Mutations in a nanobody designed against ribonuclease P protein

The target was the ribonuclease P protein component from Waddlia chondrophila.

Target sequence: MRACFSKQSRLLKKYQFLRVVRYGKRHAGNFLVVESVKNRLNRSRLGITVSRKFGKAVQRNRFKRLIREGFRQLGSLRNSGIDIHVKPRSKAKDVDFEMMRTELSALLKFVLESC

Starting nanobody, numbered sequentially along the chain: QVQLVESGGGLVQPGGSLRLSCAASGSISSFYLVGWYRQAPGEQRESVASMFSDGSTLYADSVKGRFTISRDNAKNTVALQMNSLKPEDTAVYYCHALRFIGGRATYYWGQGTQVTVSS

This is the structural model for those sequences.
Amino acid sequence: MRACFSKQSRLLKKYQFLRVVRYGKRHAGNFLVVESVKNRLNRSRLGITVSRKFGKAVQRNRFKRLIREGFRQLGSLRNSGIDIHVKPRSKAKDVDFEMMRTELSALLKFVLESC
Amino acid sequence: QVQLVESGGGLVQPGGSLRLSCAASGSISSFYLVGWYRQAPGEQRESVASMFSDGSTLYADSVKGRFTISRDNAKNTVALQMNSLKPEDTAVYYCHALRFIGGRATYYWGQGTQVTVSS
């Protein structure tokens, strides 16, 4: 189940991503940028953008796993009806995993409290 | 103006304990997150323990079960109880705090306190 991130929890279409990026509220830390906007569903959805400039495929997939796990671990977010987009800043390439996990948790909790 | 000052570092033998304390000049309850980072020579700085404003905590896997973060809003302090210390826990430990200003996570750092675990 962990390896199979649910389609219903993902931003799948280009227009879903663009809506969040264009109309969403933006929150940033040292390593991550999070954009969020309410949707009309009873569930939240996650989109992740990580370019080839971030690193090799293994590094990009490790980043995606970290973001998905953080999204899943915050259970109250699952049904809050929020579309969320996450991307790394350049500093995220060389940062310790625990520092990035801590910032992600802070940003996601902040998004949830702002809704 | 926020100032964070660490204390409680020192030299301890493996298996020993230390308690770090961090005093804040402003109200510690106004921070979204307080916690501890550490950095050993030649290594990246890593988050060790964090406590959010709602009381929830995060710990690095390497310290789970051995370290405990706590906070005292009345004394305006945050503490790190470190038990069962190992040589790999040797590092400079930094108190830090996070606040959101204009939607941006803004970090505050202490000066650091040295912890050395050696026989």

All structures and binding effects described here were predicted by computation, not measured.

1. The first variant carried Y107T in the nanobody's CDR3, where the tyrosine lay against target N30 and hydrogen-bonded to target E103. It ranked lower than the starting sequence, which remained the working design. The model could not place the variant reliably on the target. Threonine kept a hydroxyl but was probably too short to reach both partners.

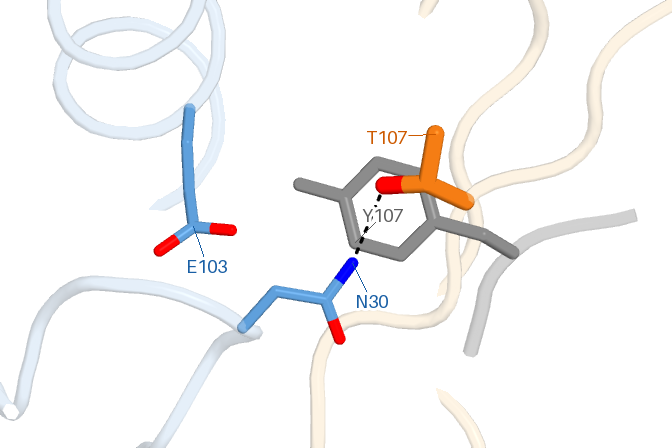
Y107T beside target N30 and E103, with the old side chain in gray, the new one in orange and target residues in blue. These views use one predicted model apiece and draw its polar contacts as dashes; only those that persist from model to model count as bonds in the text.

2. F52T replaced a CDR2 phenylalanine that rested on S105, A106 and K109 of a target helix. The mutation was predicted to diminish binding sharply, and no dependable binding geometry emerged. A small, polar side chain presumably could not cover the stretch of helix that the ring had covered.

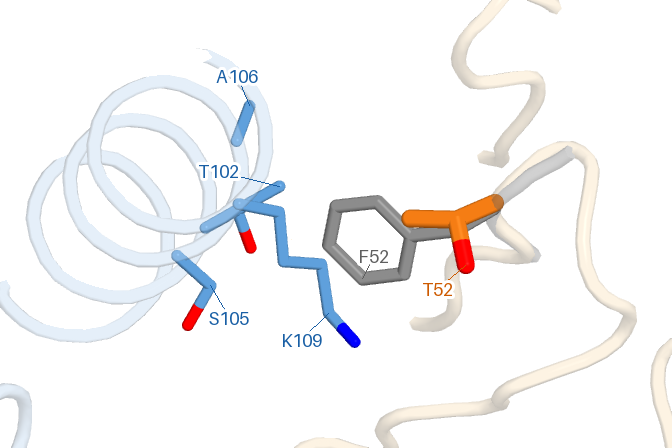
F52T, overlaid on the earlier design's pose, with target T102, S105, A106 and K109.

3. In CDR3, F100W changed the residue that sat on a hydrophobic patch formed by target A106, L107 and F110. By the model, this variant was less likely to bind. Its placement was uncertain, but the larger indole may have fitted the patch less neatly than the phenyl ring.

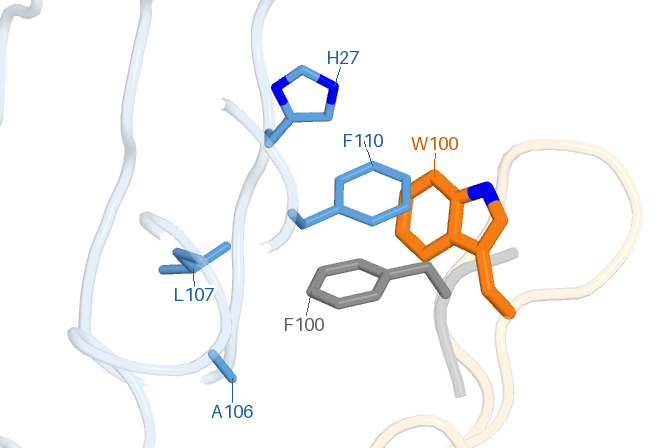
F100W, overlaid on the earlier design's pose, with target H27, A106, L107 and F110.

4. A105S added a hydroxyl to a CDR3 alanine whose backbone hydrogen-bonded to that of A28, in a target strand. The modelled interface deteriorated severely, leaving no well-defined complex. Serine can make the same backbone bond, so that contact alone did not explain the loss. Perhaps the site lacked room or a partner for the hydroxyl.

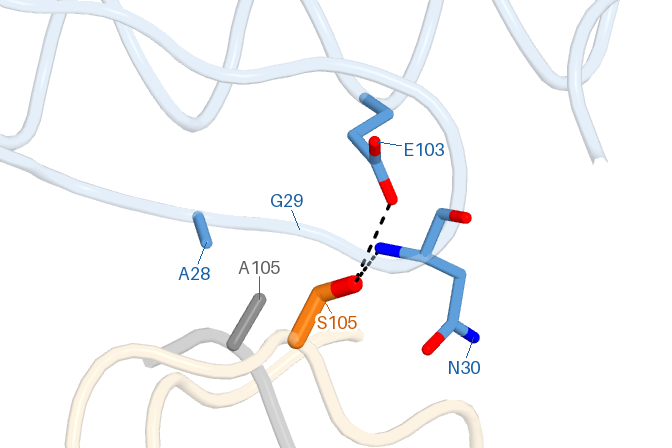
A105S with target A28, G29, N30 and E103.

5. F100T put a small, branched residue in place of the CDR3 ring that touched target A106, L107 and F110. This variant ranked far lower than the working design and found no convincing position on the target. The likely cause was the loss of nonpolar surface with which to bury that patch.

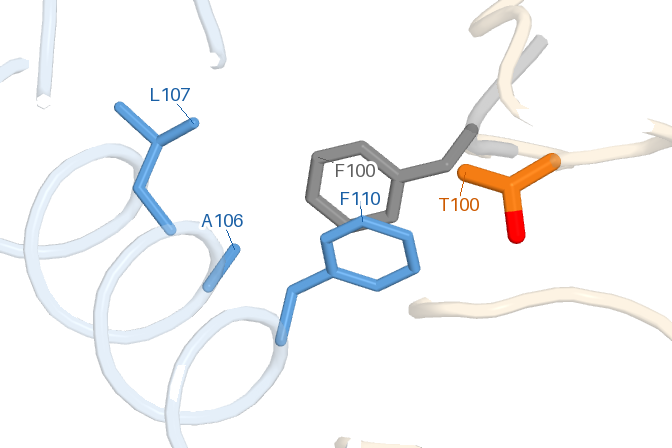
F100T, overlaid on the earlier design's pose, with target A106, L107 and F110.

6. Y32E altered a CDR1 tyrosine that lay across target A106, K109, F110 and E113, hydrogen-bonding to E113 and to the backbone of K109 and F110. Predicted binding diminished, and the arrangement of the two chains became uncertain. Glutamate gave up the aromatic surface and would have brought a negative charge near target E113, which may have outweighed any attraction to K109.

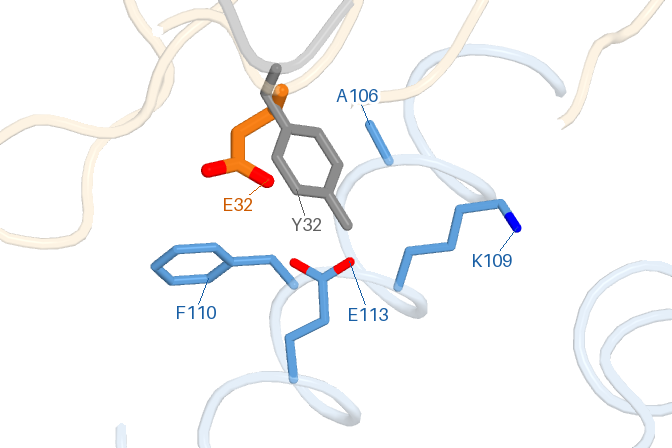
Y32E with target A106, K109, F110 and E113.

7. R104Y exchanged a CDR3 arginine that stood close to another positive residue, target R89. The modelled interface improved, and this variant became the working design. The new tyrosine settled against target A28, while framework R45 lost its contact with target M99. Relief of charge repulsion and the added packing could both have contributed.

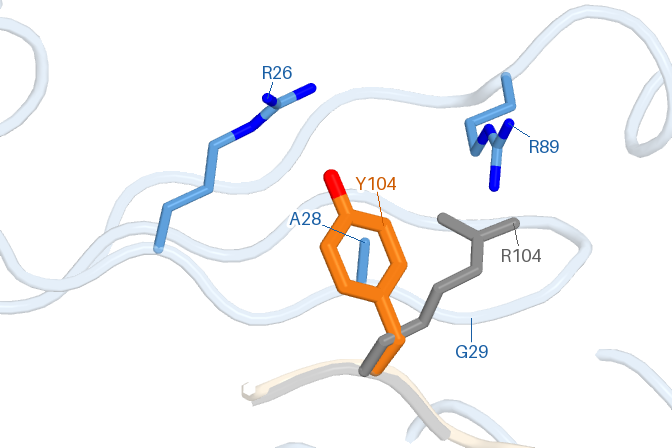
R104Y with target R26, A28, G29 and R89.

8. F52Y added a hydroxyl to the CDR2 ring lying on target S105, A106 and K109. The variant ranked lower and was set aside. Tyrosine kept those contacts and even gained a hydrogen bond to the backbone of target T102, so the contacts offered no clear explanation. Stripping water from the hydroxyl may have cost more than the bond returned.

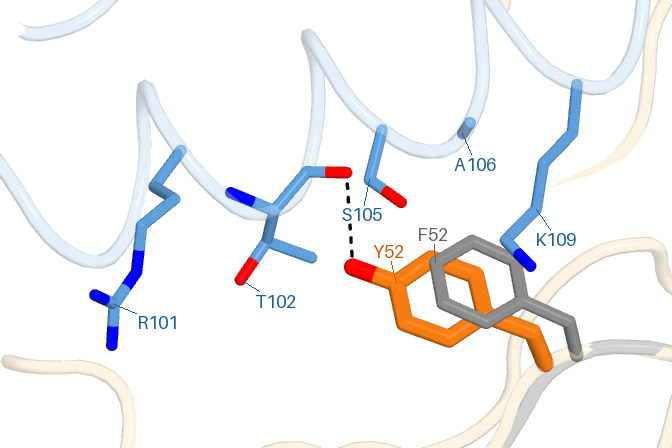
F52Y with target R101, T102, S105, A106 and K109.

9. G103R gave a side chain to a CDR3 glycine that met the target through a backbone-to-backbone hydrogen bond with A28. This mutation was predicted to boost binding, and it joined R104Y in the working design. Arginine preserved the bond and lay along target K25, R26 and H27. The gain plausibly came from covering more of that strand, since charge would hardly favor arginine beside these basic residues.

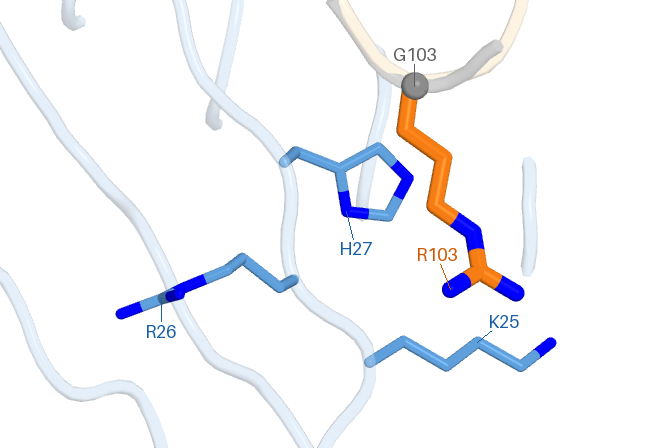
G103R with target K25, R26 and H27.

10. R103N then swapped that arginine, with its packing along target K25, R26 and H27, for a shorter, neutral amide. The ranking was essentially unchanged, and arginine stayed. Asparagine retained the backbone bond to target A28, touched H27, and hydrogen-bonded to both H27 and the backbone of R26. Apparently the strand could be engaged about equally well in either way, with no need for a positive charge.

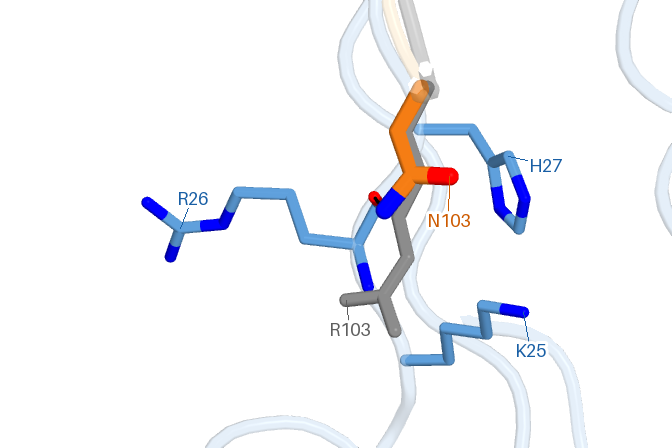
R103N with target K25, R26 and H27.

11. F100P introduced proline where the CDR3 phenylalanine covered target A106, L107 and F110. The model judged this variant much less likely to bind and gave no trustworthy structure for the complex. Besides removing the aromatic ring, proline restricts the backbone and may have distorted the loop.

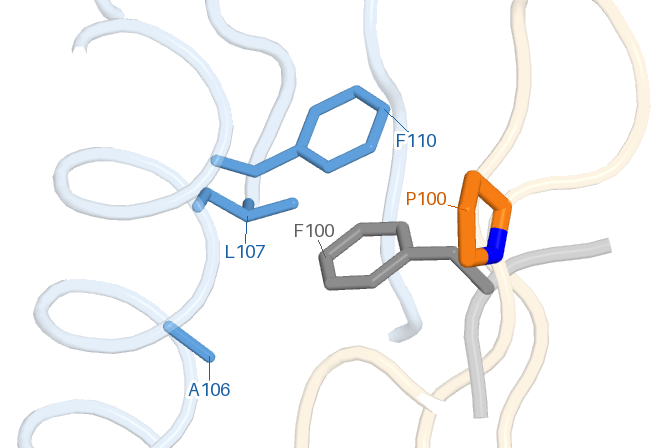
F100P with target A106, L107 and F110.

12. L33A trimmed a CDR1 leucine that leaned on target T102. Predicted binding hardly moved, so the working design kept leucine. Alanine only grazed T102, but binder S50 gained a hydrogen bond to that residue and binder F52 came to rest against it. These contacts may have made up for the missing leucine.

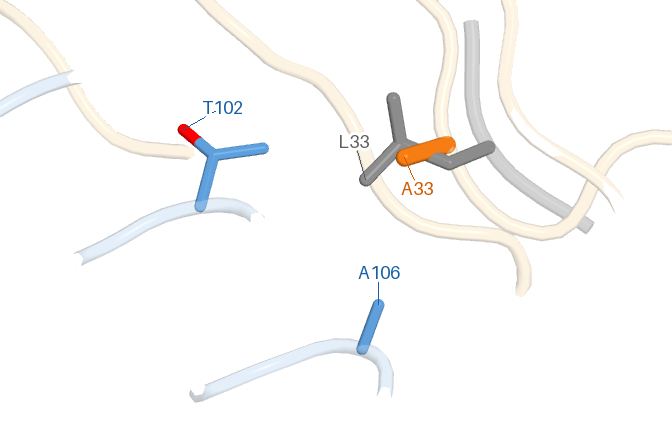
L33A with target T102 and A106.

13. Y32F removed the hydroxyl from the CDR1 tyrosine, which at this stage contacted target A106, K109, F110 and E113 and hydrogen-bonded to E113 and the F110 backbone. The variant ranked higher, and the mutation was carried forward. Phenylalanine packed against the same residues without the hydrogen bonds. Together with Y32E, this suggested that the ring was the useful part, and that the hydroxyl's bonds did not repay the cost of taking it out of water.

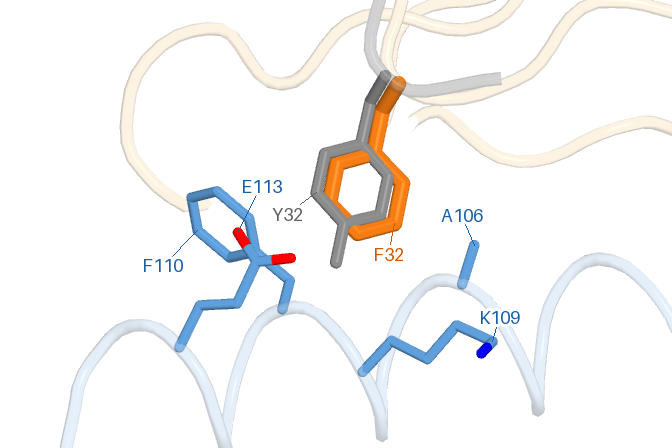
Y32F with target A106, K109, F110 and E113.

14. Y59K changed a CDR2 residue whose backbone hydrogen-bonded to target R101. By the model, the variant was about as likely to bind as the working design, and it was not adopted. Lysine made the same bond, as might be expected of a contact that did not use the side chain.

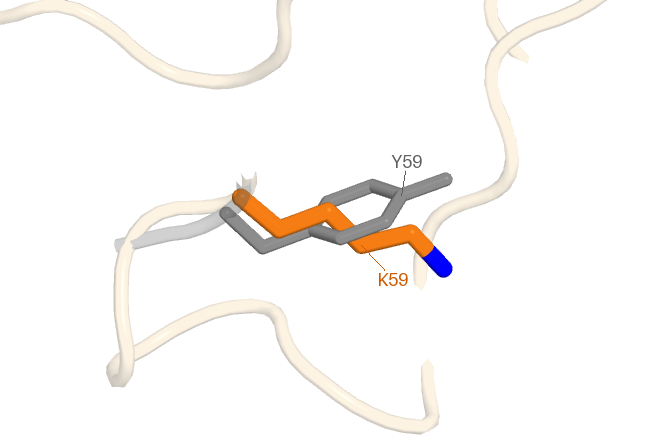
Y59K, with no target residue near enough to be drawn.

15. Y107D placed an acid where the CDR3 tyrosine now packed against target N30 and E103 and hydrogen-bonded to the latter. The modelled interface deteriorated greatly. Aspartate formed a hydrogen bond to N30 but sat near the negative charge of E103, and the nanobody shifted on the target. Binder Q44 lost its bond to the backbone of target D94, binder S47 its packing with target E98, and binder S56 its bond to target K109. Repulsion, added to the loss of the ring, probably explained why aspartate did more harm than threonine had.

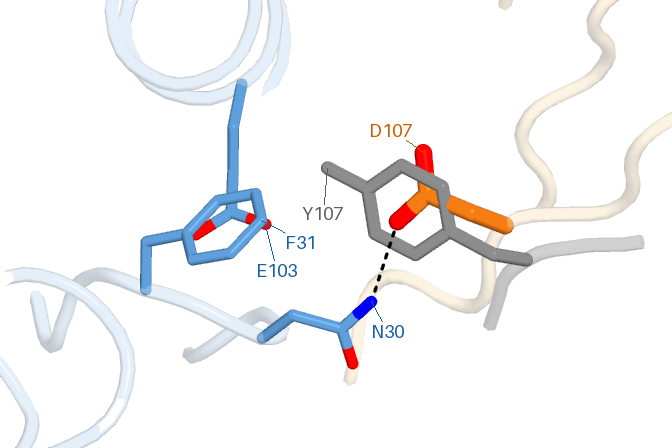
Y107D with target N30, F31 and E103.

16. T106V replaced a hydroxyl with a methyl group at a CDR3 position that had no persistent contact with the target. The ranking stayed about level, and threonine was retained. Valine made no lasting contact either, which probably accounted for the indifference.

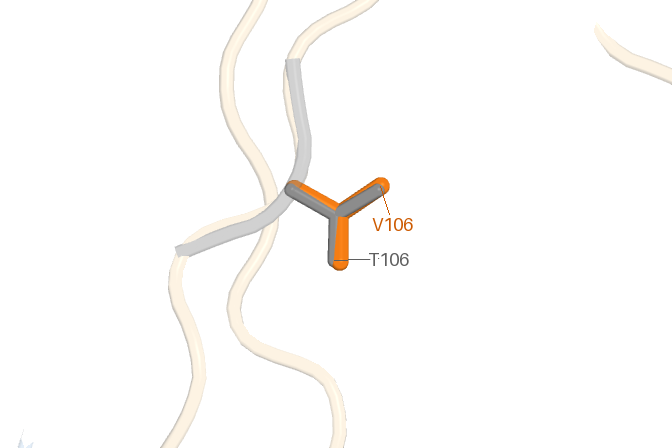
T106V, with no target residue close enough to show.

17. F100S substituted a small polar residue for the CDR3 phenylalanine on target A106, L107 and F110. Binding was predicted to diminish steeply, and the model could not settle on a bound arrangement. Like threonine, serine presumably left the hydrophobic patch without an adequate partner.

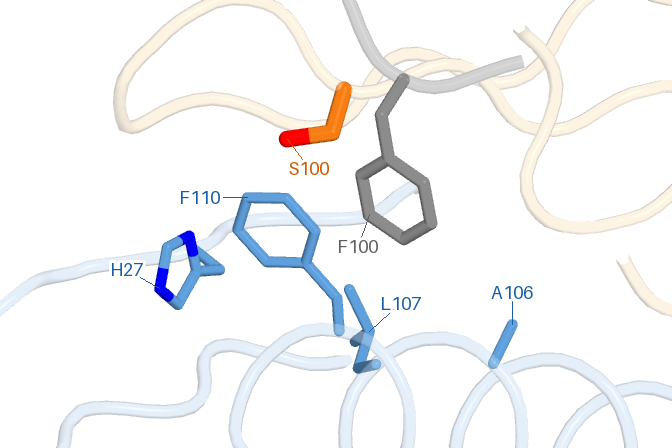
F100S with target H27, A106, L107 and F110.

The best design overall carried Y32F+G103R+R104Y. It ranked far higher than the starting nanobody, and its interface was predicted with confidence.

Final sequence: QVQLVESGGGLVQPGGSLRLSCAASGSISSFFLVGWYRQAPGEQRESVASMFSDGSTLYADSVKGRFTISRDNAKNTVALQMNSLKPEDTAVYYCHALRFIGRYATYYWGQGTQVTVSS

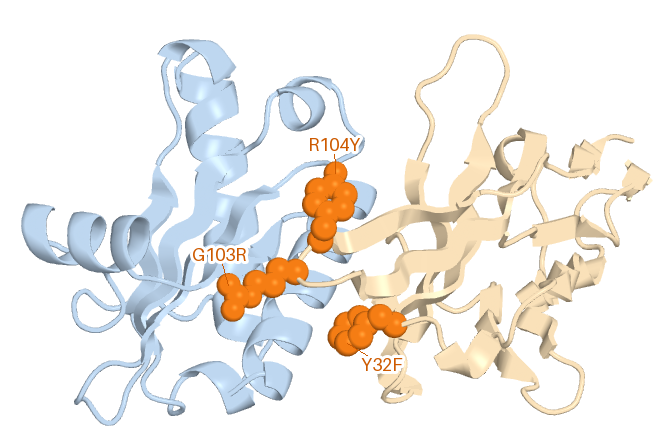
The final complex, with the target in pale blue, the nanobody in pale orange and the side chains changed by Y32F+G103R+R104Y as orange spheres.

Taken together, the predictions favored phenylalanine at binder positions 32, 52 and 100, covering the target helix from S105 to E113. Position 100 tolerated none of the replacements tried: tryptophan was unfavorable, and threonine, serine and proline were strongly so. At 32 and 52, the plain ring was preferred to tyrosine even though tyrosine made extra hydrogen bonds. Beside these rings, binder D54 formed a salt bridge and binder S56 a hydrogen bond with target K109, although neither position was varied.

Along the target's strand and adjoining loop, the model favored a CDR3 that kept the backbone bonds from binder positions 103 and 105 to target A28. It preferred a side chain able to engage the strand at 103, either arginine or asparagine, along with tyrosine over arginine at 104, alanine over serine at 105, and a tyrosine at 107 reaching target N30 and E103. Binder positions 33, 59 and 106 each tolerated the one mutation tried. The main things to avoid, by these predictions, were losing the interface's aromatic rings, placing acids near target E103 or E113, and keeping a positive charge beside target R89.